Student: The target is a DUF695 domain-containing protein from Alphaproteobacteria, possibly just one domain of it. Its sequence is: MFIRFVCDRPVDGLDARAGFFVAAYELRDDPELDQYSAQYLEDLLAWFRENLQLPDRFSGSKHDREKEFTRGLSWFRPEADEAIDKAWELAAFLEMHGYQIELLKTDRPGNILYADDDQLVADPYAETPR

The starting binder is a nanobody: QVQLQESGGGLVQAGSSLRLACAATGSISRFDALGWYRQAPGKQRGMVAIIDVNGDTEYADSVKGRFTISRDNAKNTVYLQMNSLKPEDTATYYCHAAHDPIGLFSADSVNYWGQGTQVTVSS

Co-folded model of the target and the binder:
């Protein structure tokens, strides 16, 4: 089953909760976050930036759409063991700082917009968890 | 809340240059990606230029060699230098900033957009 972590934030233009990176960057930008927690969070975010592929196939004008680009839900593949372990570390960290993080699972993420070995982005079906 | 404000648009003749600027209320050094997008009347919004935290850049094929994206972290500003402007460059230009560029404008990305600035290139 594909795995998605969500926080209690809406997504503009989509009937869904935002992914937990929204909470992570909200916390990172909090001026009251202590220096040790800020460094730990920065290191977690850097891991994802360094270890997940950038979807460069969507660069350029052919990915051009009239609508907002905040559609599609990101999911970890069940085989992405290291990314899932890091995602659990981040989820636990966010919960320690007062965020409510929920795990969603599905075999039906939707119409695939992007996929690699660790992740996919999909336009959800009506029955896809949100 | 982060807000982005574009400036530098206007009406110019073909072959002219313009510099767009995008001022942010939050520190741009914290974004994983910064960019410029444009939308012409009757067309879809498209990527023009992206710059990441490492300073690596990517450009749409239609603007390569003519446009240059840059950032000035001290002034908290992203620039688009547009040279050799053509009538087909006529569009509303939008500044974009993102945390986590692996999010393809997905619900996992934190995306911010400016209100847009009009660039009109007459022949």

With both chains numbered sequentially, where is the site?

Tutor: It spans the target's helices around Y25 and R49, strands carrying R4, S74 and V121, and the loop around F69. All structures and outcomes here are model predictions, and real binding may differ.

Student: Step one is R30→Y + L104→M + D108→A. Binder R30 and D108 form salt bridges with target D29 and R4, while binder L104 rests against target P55, Y114 and V121. What happens?

Tutor: Computed binding goes down, and no reliable pose emerges. Losing the charge pairs may be responsible, but the mutations cannot be separated.

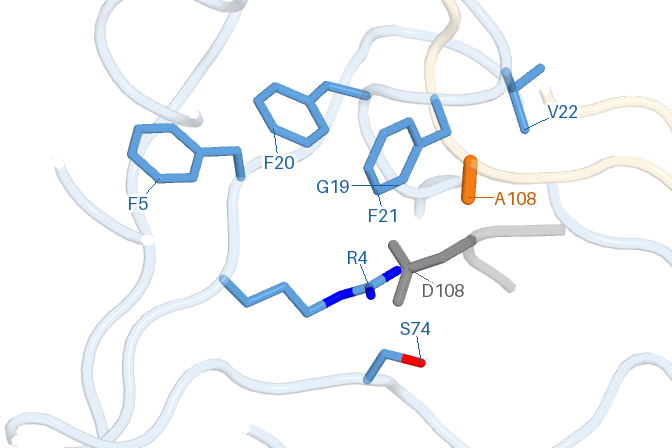
D108→A laid onto the earlier pose near target R4 and S74, with the old side chain gray, the new orange and target residues blue. Throughout, dashed lines are the polar contacts of just the one model drawn; the description keeps to bonds found in a majority of the models.

Student: What about S109→G + N111→Q, at CDR3 positions with no lasting target contact?

Tutor: The modelled interface holds about level. Neither replacement engages the target, so the starting nanobody remains the working design.

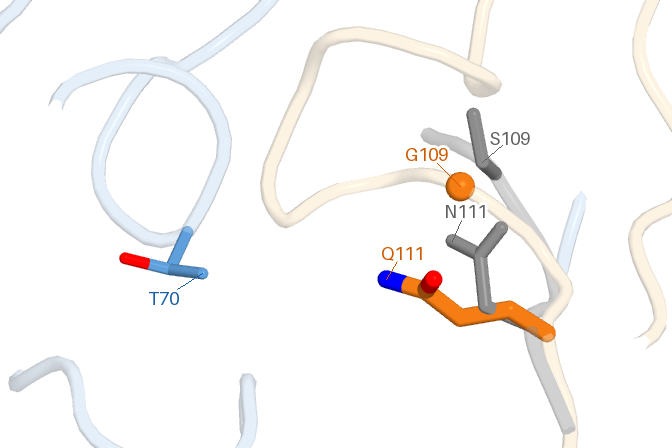
S109→G + N111→Q near target T70.

Student: And R30→Y + D108→F + N111→Y, putting aromatics in place of those two salt-bridging residues and the unengaged N111?

Tutor: That is a poorer predicted binder, with no dependable pose. Neutral rings probably cannot substitute for the charges.

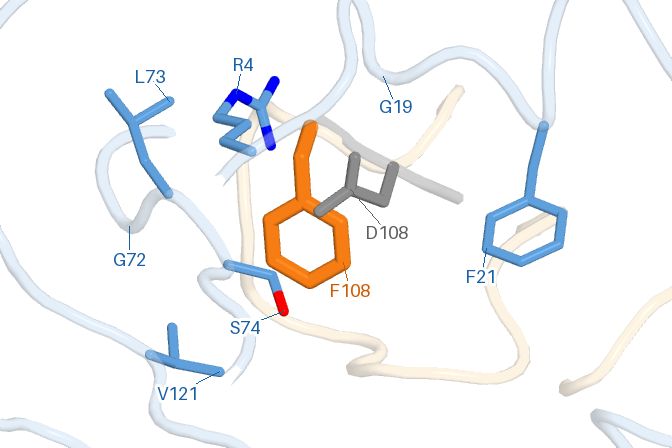
D108→F near target R4, L73 and S74.

Student: Next is D32→L + D108→G. These binder aspartates pair with target R49 and R4, respectively.

Tutor: The modelled interface deteriorates, and the binder's placement is uncertain. Both arginines lose an acidic partner. D108 is replaced in every loss so far, though never alone.

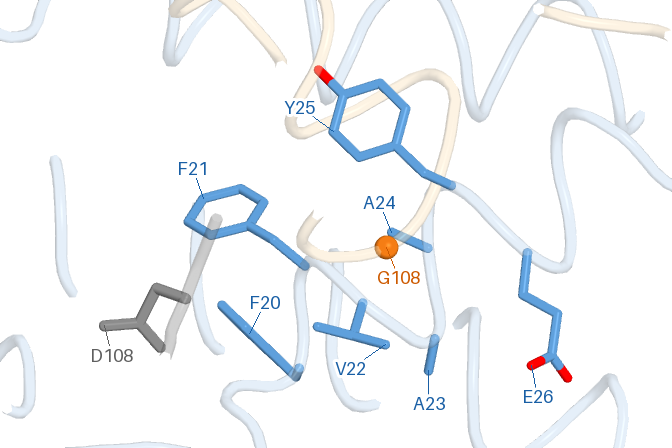
D108→G laid onto the earlier pose near target F21, V22 and Y25.

Student: How does V53→Y + F105→L + S109→N fare? Of these, only F105 holds steady contacts, lying against target F69 and bonding backbone to backbone with target T70.

Tutor: Computed binding is essentially unchanged, so the working design stays. Binder L105 meets target L113 and bonds to the backbone of target R71 and G72, while the other two stay unengaged. Position 105 seems not to require a ring.

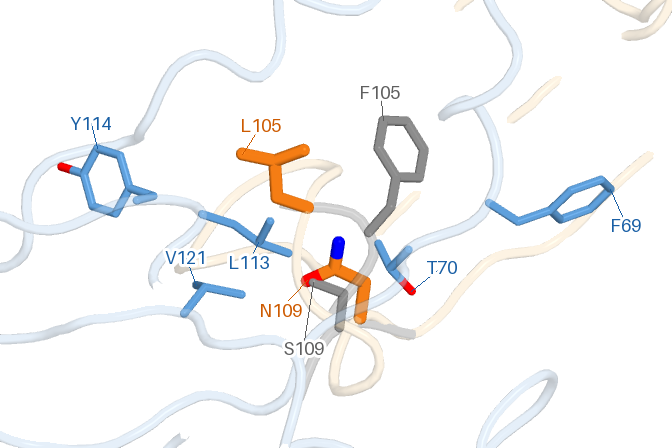
F105→L + S109→N near target F69, T70 and L113.

Student: Then D100→S + S106→L? Binder D100 has no stable contact, and S106 only brushes the target around F69 to G72, S74 and V121.

Tutor: This is a better predicted binder and becomes the working design. Binder L106 leans on target L14 and bonds to target T70's backbone, and S100 grazes target Y25. Binder P101 gains target F48 and R49, although some contacts elsewhere go. Added nonpolar packing may explain the gain.

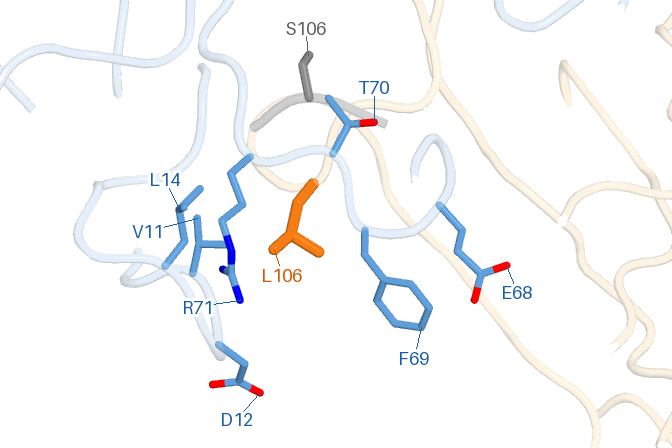
S106→L near target L14, F69 and T70.

Student: What does E58→D do in CDR2, where the glutamate lies against the target's F58?

Tutor: It makes little difference to computed binding and is not kept. The shorter acid still reaches that ring.

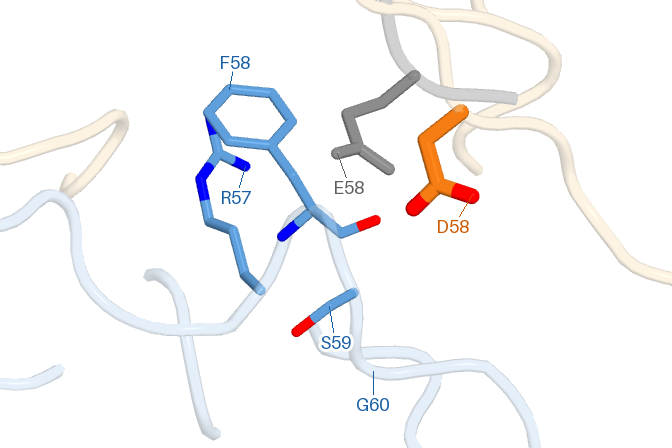
E58→D near target R57 and F58.

Student: And Y112→H, where the binder's tyrosine just skims target D29?

Tutor: The modelled interface is much the same. Histidine makes no persistent contact, suggesting that the original touch matters little. Y112 stays.

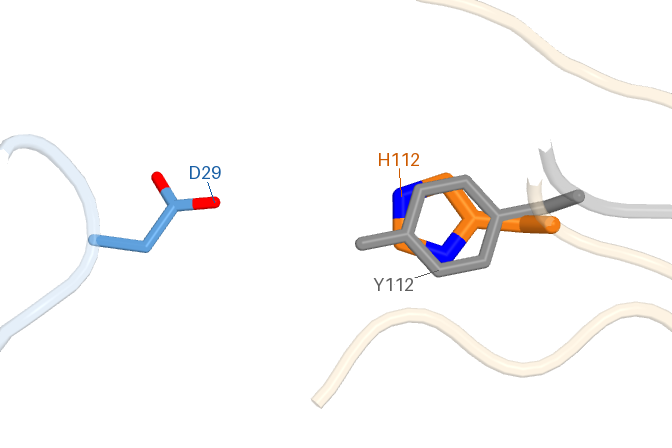
Y112→H near target D29.

Student: Consider H99→G + P101→G + F105→V. Binder H99 meets target Y25 and R28; P101 nestles among target F21, Y25, F48 and R49; F105 covers target P55, T70 and V121.

Tutor: Computed binding goes down sharply, leaving no trustworthy pose. The smaller residues remove packing surface, and the glycines probably loosen CDR3.

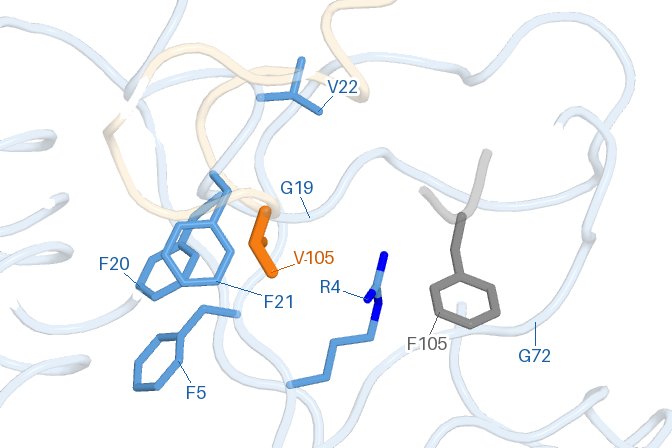
F105→V laid onto the earlier pose near target F21, V22 and G72.

Student: What of E58→T + F105→H, changing the binder's contact with target F58 and that same ring over P55, T70 and V121?

Tutor: It is a comparable predicted binder and is not adopted. Binder T58 only grazes target F58. H105 retains target T70 and V121 and hydrogen-bonds to target S74, perhaps offsetting lost packing.

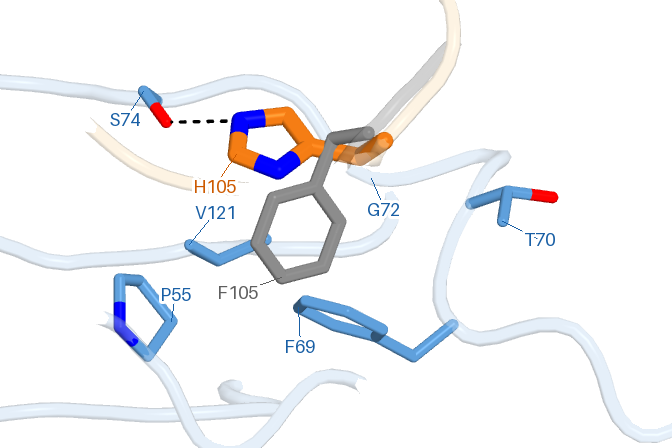
F105→H near target T70, S74 and V121.

Student: Now E58→N + I102→T + L106→S. The old residues rest on target F58, F21 and L14, respectively, and L106 also bonds to target T70's backbone.

Tutor: The modelled interface improves, giving a new working design in a shifted pose. Binder T102 keeps target F21, adds L52 and hydrogen-bonds to Q119. The restored S106 bonds to target S74 and touches V121, while N58 stays on target F58. Threonine plausibly suits a spot needing both packing and a polar group, though no mutation is isolated.

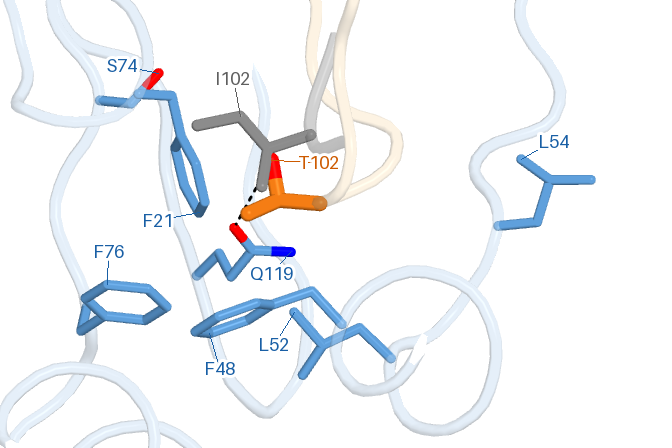
I102→T near target F21, L52 and Q119.

Student: What follows from S109→A? The binder's serine now lightly touches target V22.

Tutor: It is a much poorer predicted binder. Alanine makes no steady contact, the pose moves, and binder T102 and L104 lose contacts with target Q119. The local contacts do not explain so large a drop, especially as glycine and asparagine are tolerated in earlier combinations.

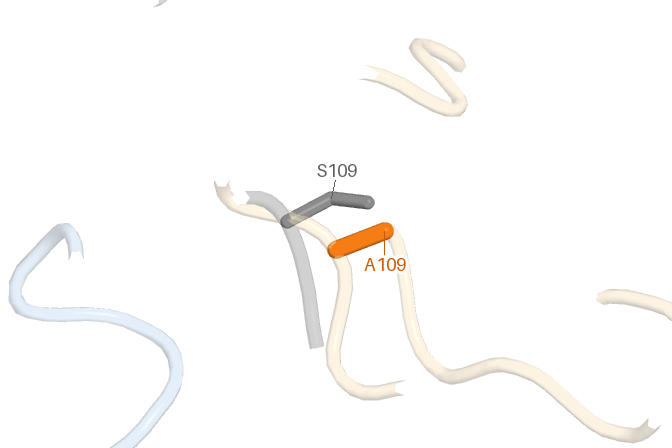
S109→A, with no target residue close enough to draw.

Student: How about T102→L + F105→W + N111→H? Binder T102 touches target F21 and L52 and bonds to Q119, F105 lies on target R57 and F69, and N111 grazes F69.

Tutor: The modelled interface deteriorates severely. Binder L102 keeps F21 and L52 but loses Q119, while W105 and H111 both sit on F69. Binder P101 also loses its backbone bond to target R49. Lost hydrogen bonds and extra bulk may both contribute.

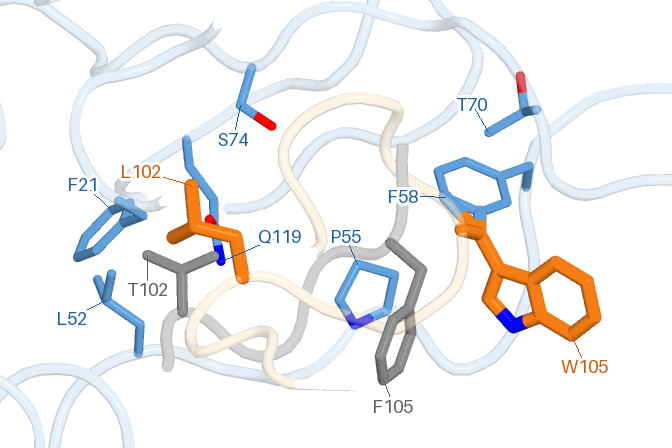
T102→L + F105→W near target F21, L52 and Q119.

Student: And V110→N, where the binder's valine fits against target F21, V22 and Y25?

Tutor: Computed binding goes down. Asparagine retains only V22, and its polar amide is probably a poor match for this hydrophobic patch.

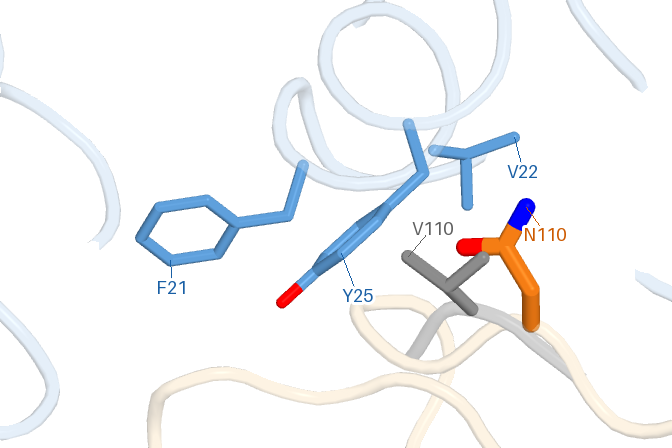
V110→N near target F21, V22 and Y25.

Student: Next comes T57→S + F105→Y + D108→Y. Binder T57 brushes target F58, F105 lies on target R57 and F69, and D108 touches target L73 while pairing with R4.

Tutor: The result is a far poorer predicted binder, without a credible pose. Removing the acid facing R4 is again a suspect, though the other mutations may contribute.

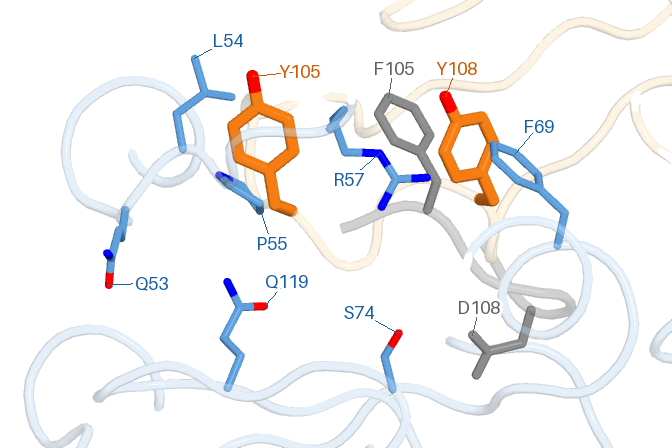
F105→Y + D108→Y laid onto the earlier pose near target R57, F69 and S74.

Student: What about D52→V + H99→K + F105→M? Binder D52 touches target F58, H99 lies on target Y25 and bonds to R28, and F105 still meets target R57 and F69.

Tutor: Computed binding goes up, and all three enter the working design. In a shifted pose, binder K99 keeps Y25 and forms a salt bridge with target D29, despite nearby positive R28. M105 rests on target T70 and bonds to its backbone, and V52 grazes target L54. Binder R30 also pairs with D29, so better charge matching is a plausible contributor.

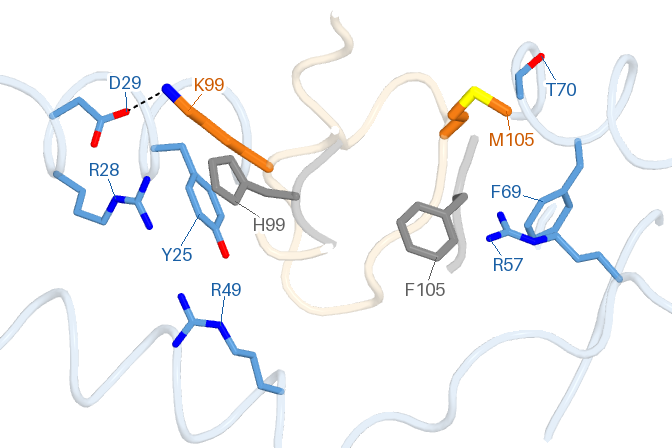
H99→K + F105→M near target Y25, D29 and T70.

Student: And G103→N, where the binder's glycine has only a glancing contact with target L54?

Tutor: The modelled interface improves greatly, and the mutation is kept. Binder N103 hydrogen-bonds to target S74 and the backbone of G72, and lies against V121. The pose shifts: framework Y37 meets target F69 and framework R38 pairs with target E66, while binder A107 gives up several contacts. The amide probably anchors CDR3 through bonds that glycine, lacking a side chain, cannot offer.

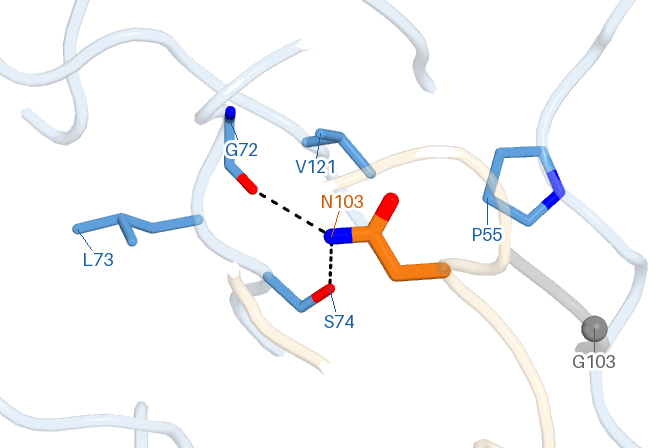
G103→N near target G72, S74 and V121, with the old binder laid onto the new pose.

Student: Which design is best overall?

Tutor: That one, a far better predicted binder than the start, with a confidently modelled interface. It carries D52→V + E58→N + H99→K + D100→S + I102→T + G103→N + F105→M.

Its sequence is: QVQLQESGGGLVQAGSSLRLACAATGSISRFDALGWYRQAPGKQRGMVAIIVVNGDTNYADSVKGRFTISRDNAKNTVYLQMNSLKPEDTATYYCHAAKSPTNLMSADSVNYWGQGTQVTVSS

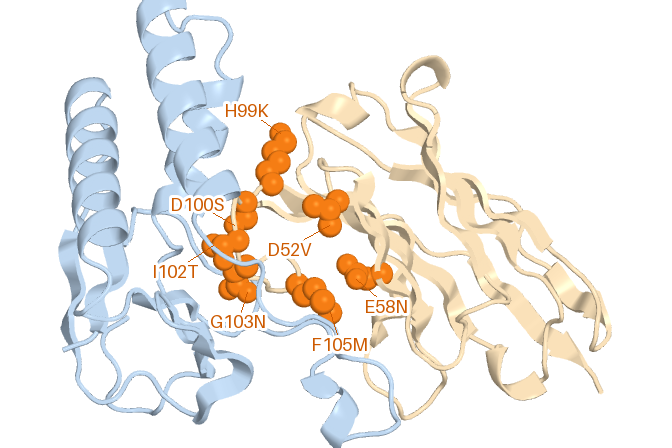
The final complex, with the target pale blue, the binder pale orange and side chains differing from the start as orange spheres.

Student: So what does this target want from a binder?

Tutor: The predictions favor complementary charges: binder D108 against target R4, D32 against target R49, and R30 and K99 against target D29. They favor compact nonpolar residues, binder P101 and V110, on the helical patch around target F21, V22 and Y25. Small polar side chains suit binder positions 102 and 103, with threonine reaching target Q119 and asparagine reaching target G72 and S74. Binder Y37, H96 and W113 gather around target F69, while position 105 accepts leucine, histidine or methionine.

The single mutations argue against asparagine at binder 110 and, in the later pose, alanine at 109. Combined mutations argue, less directly, against removing the acid at 108, putting glycines at 99 and 101, or enlarging the ring at 105.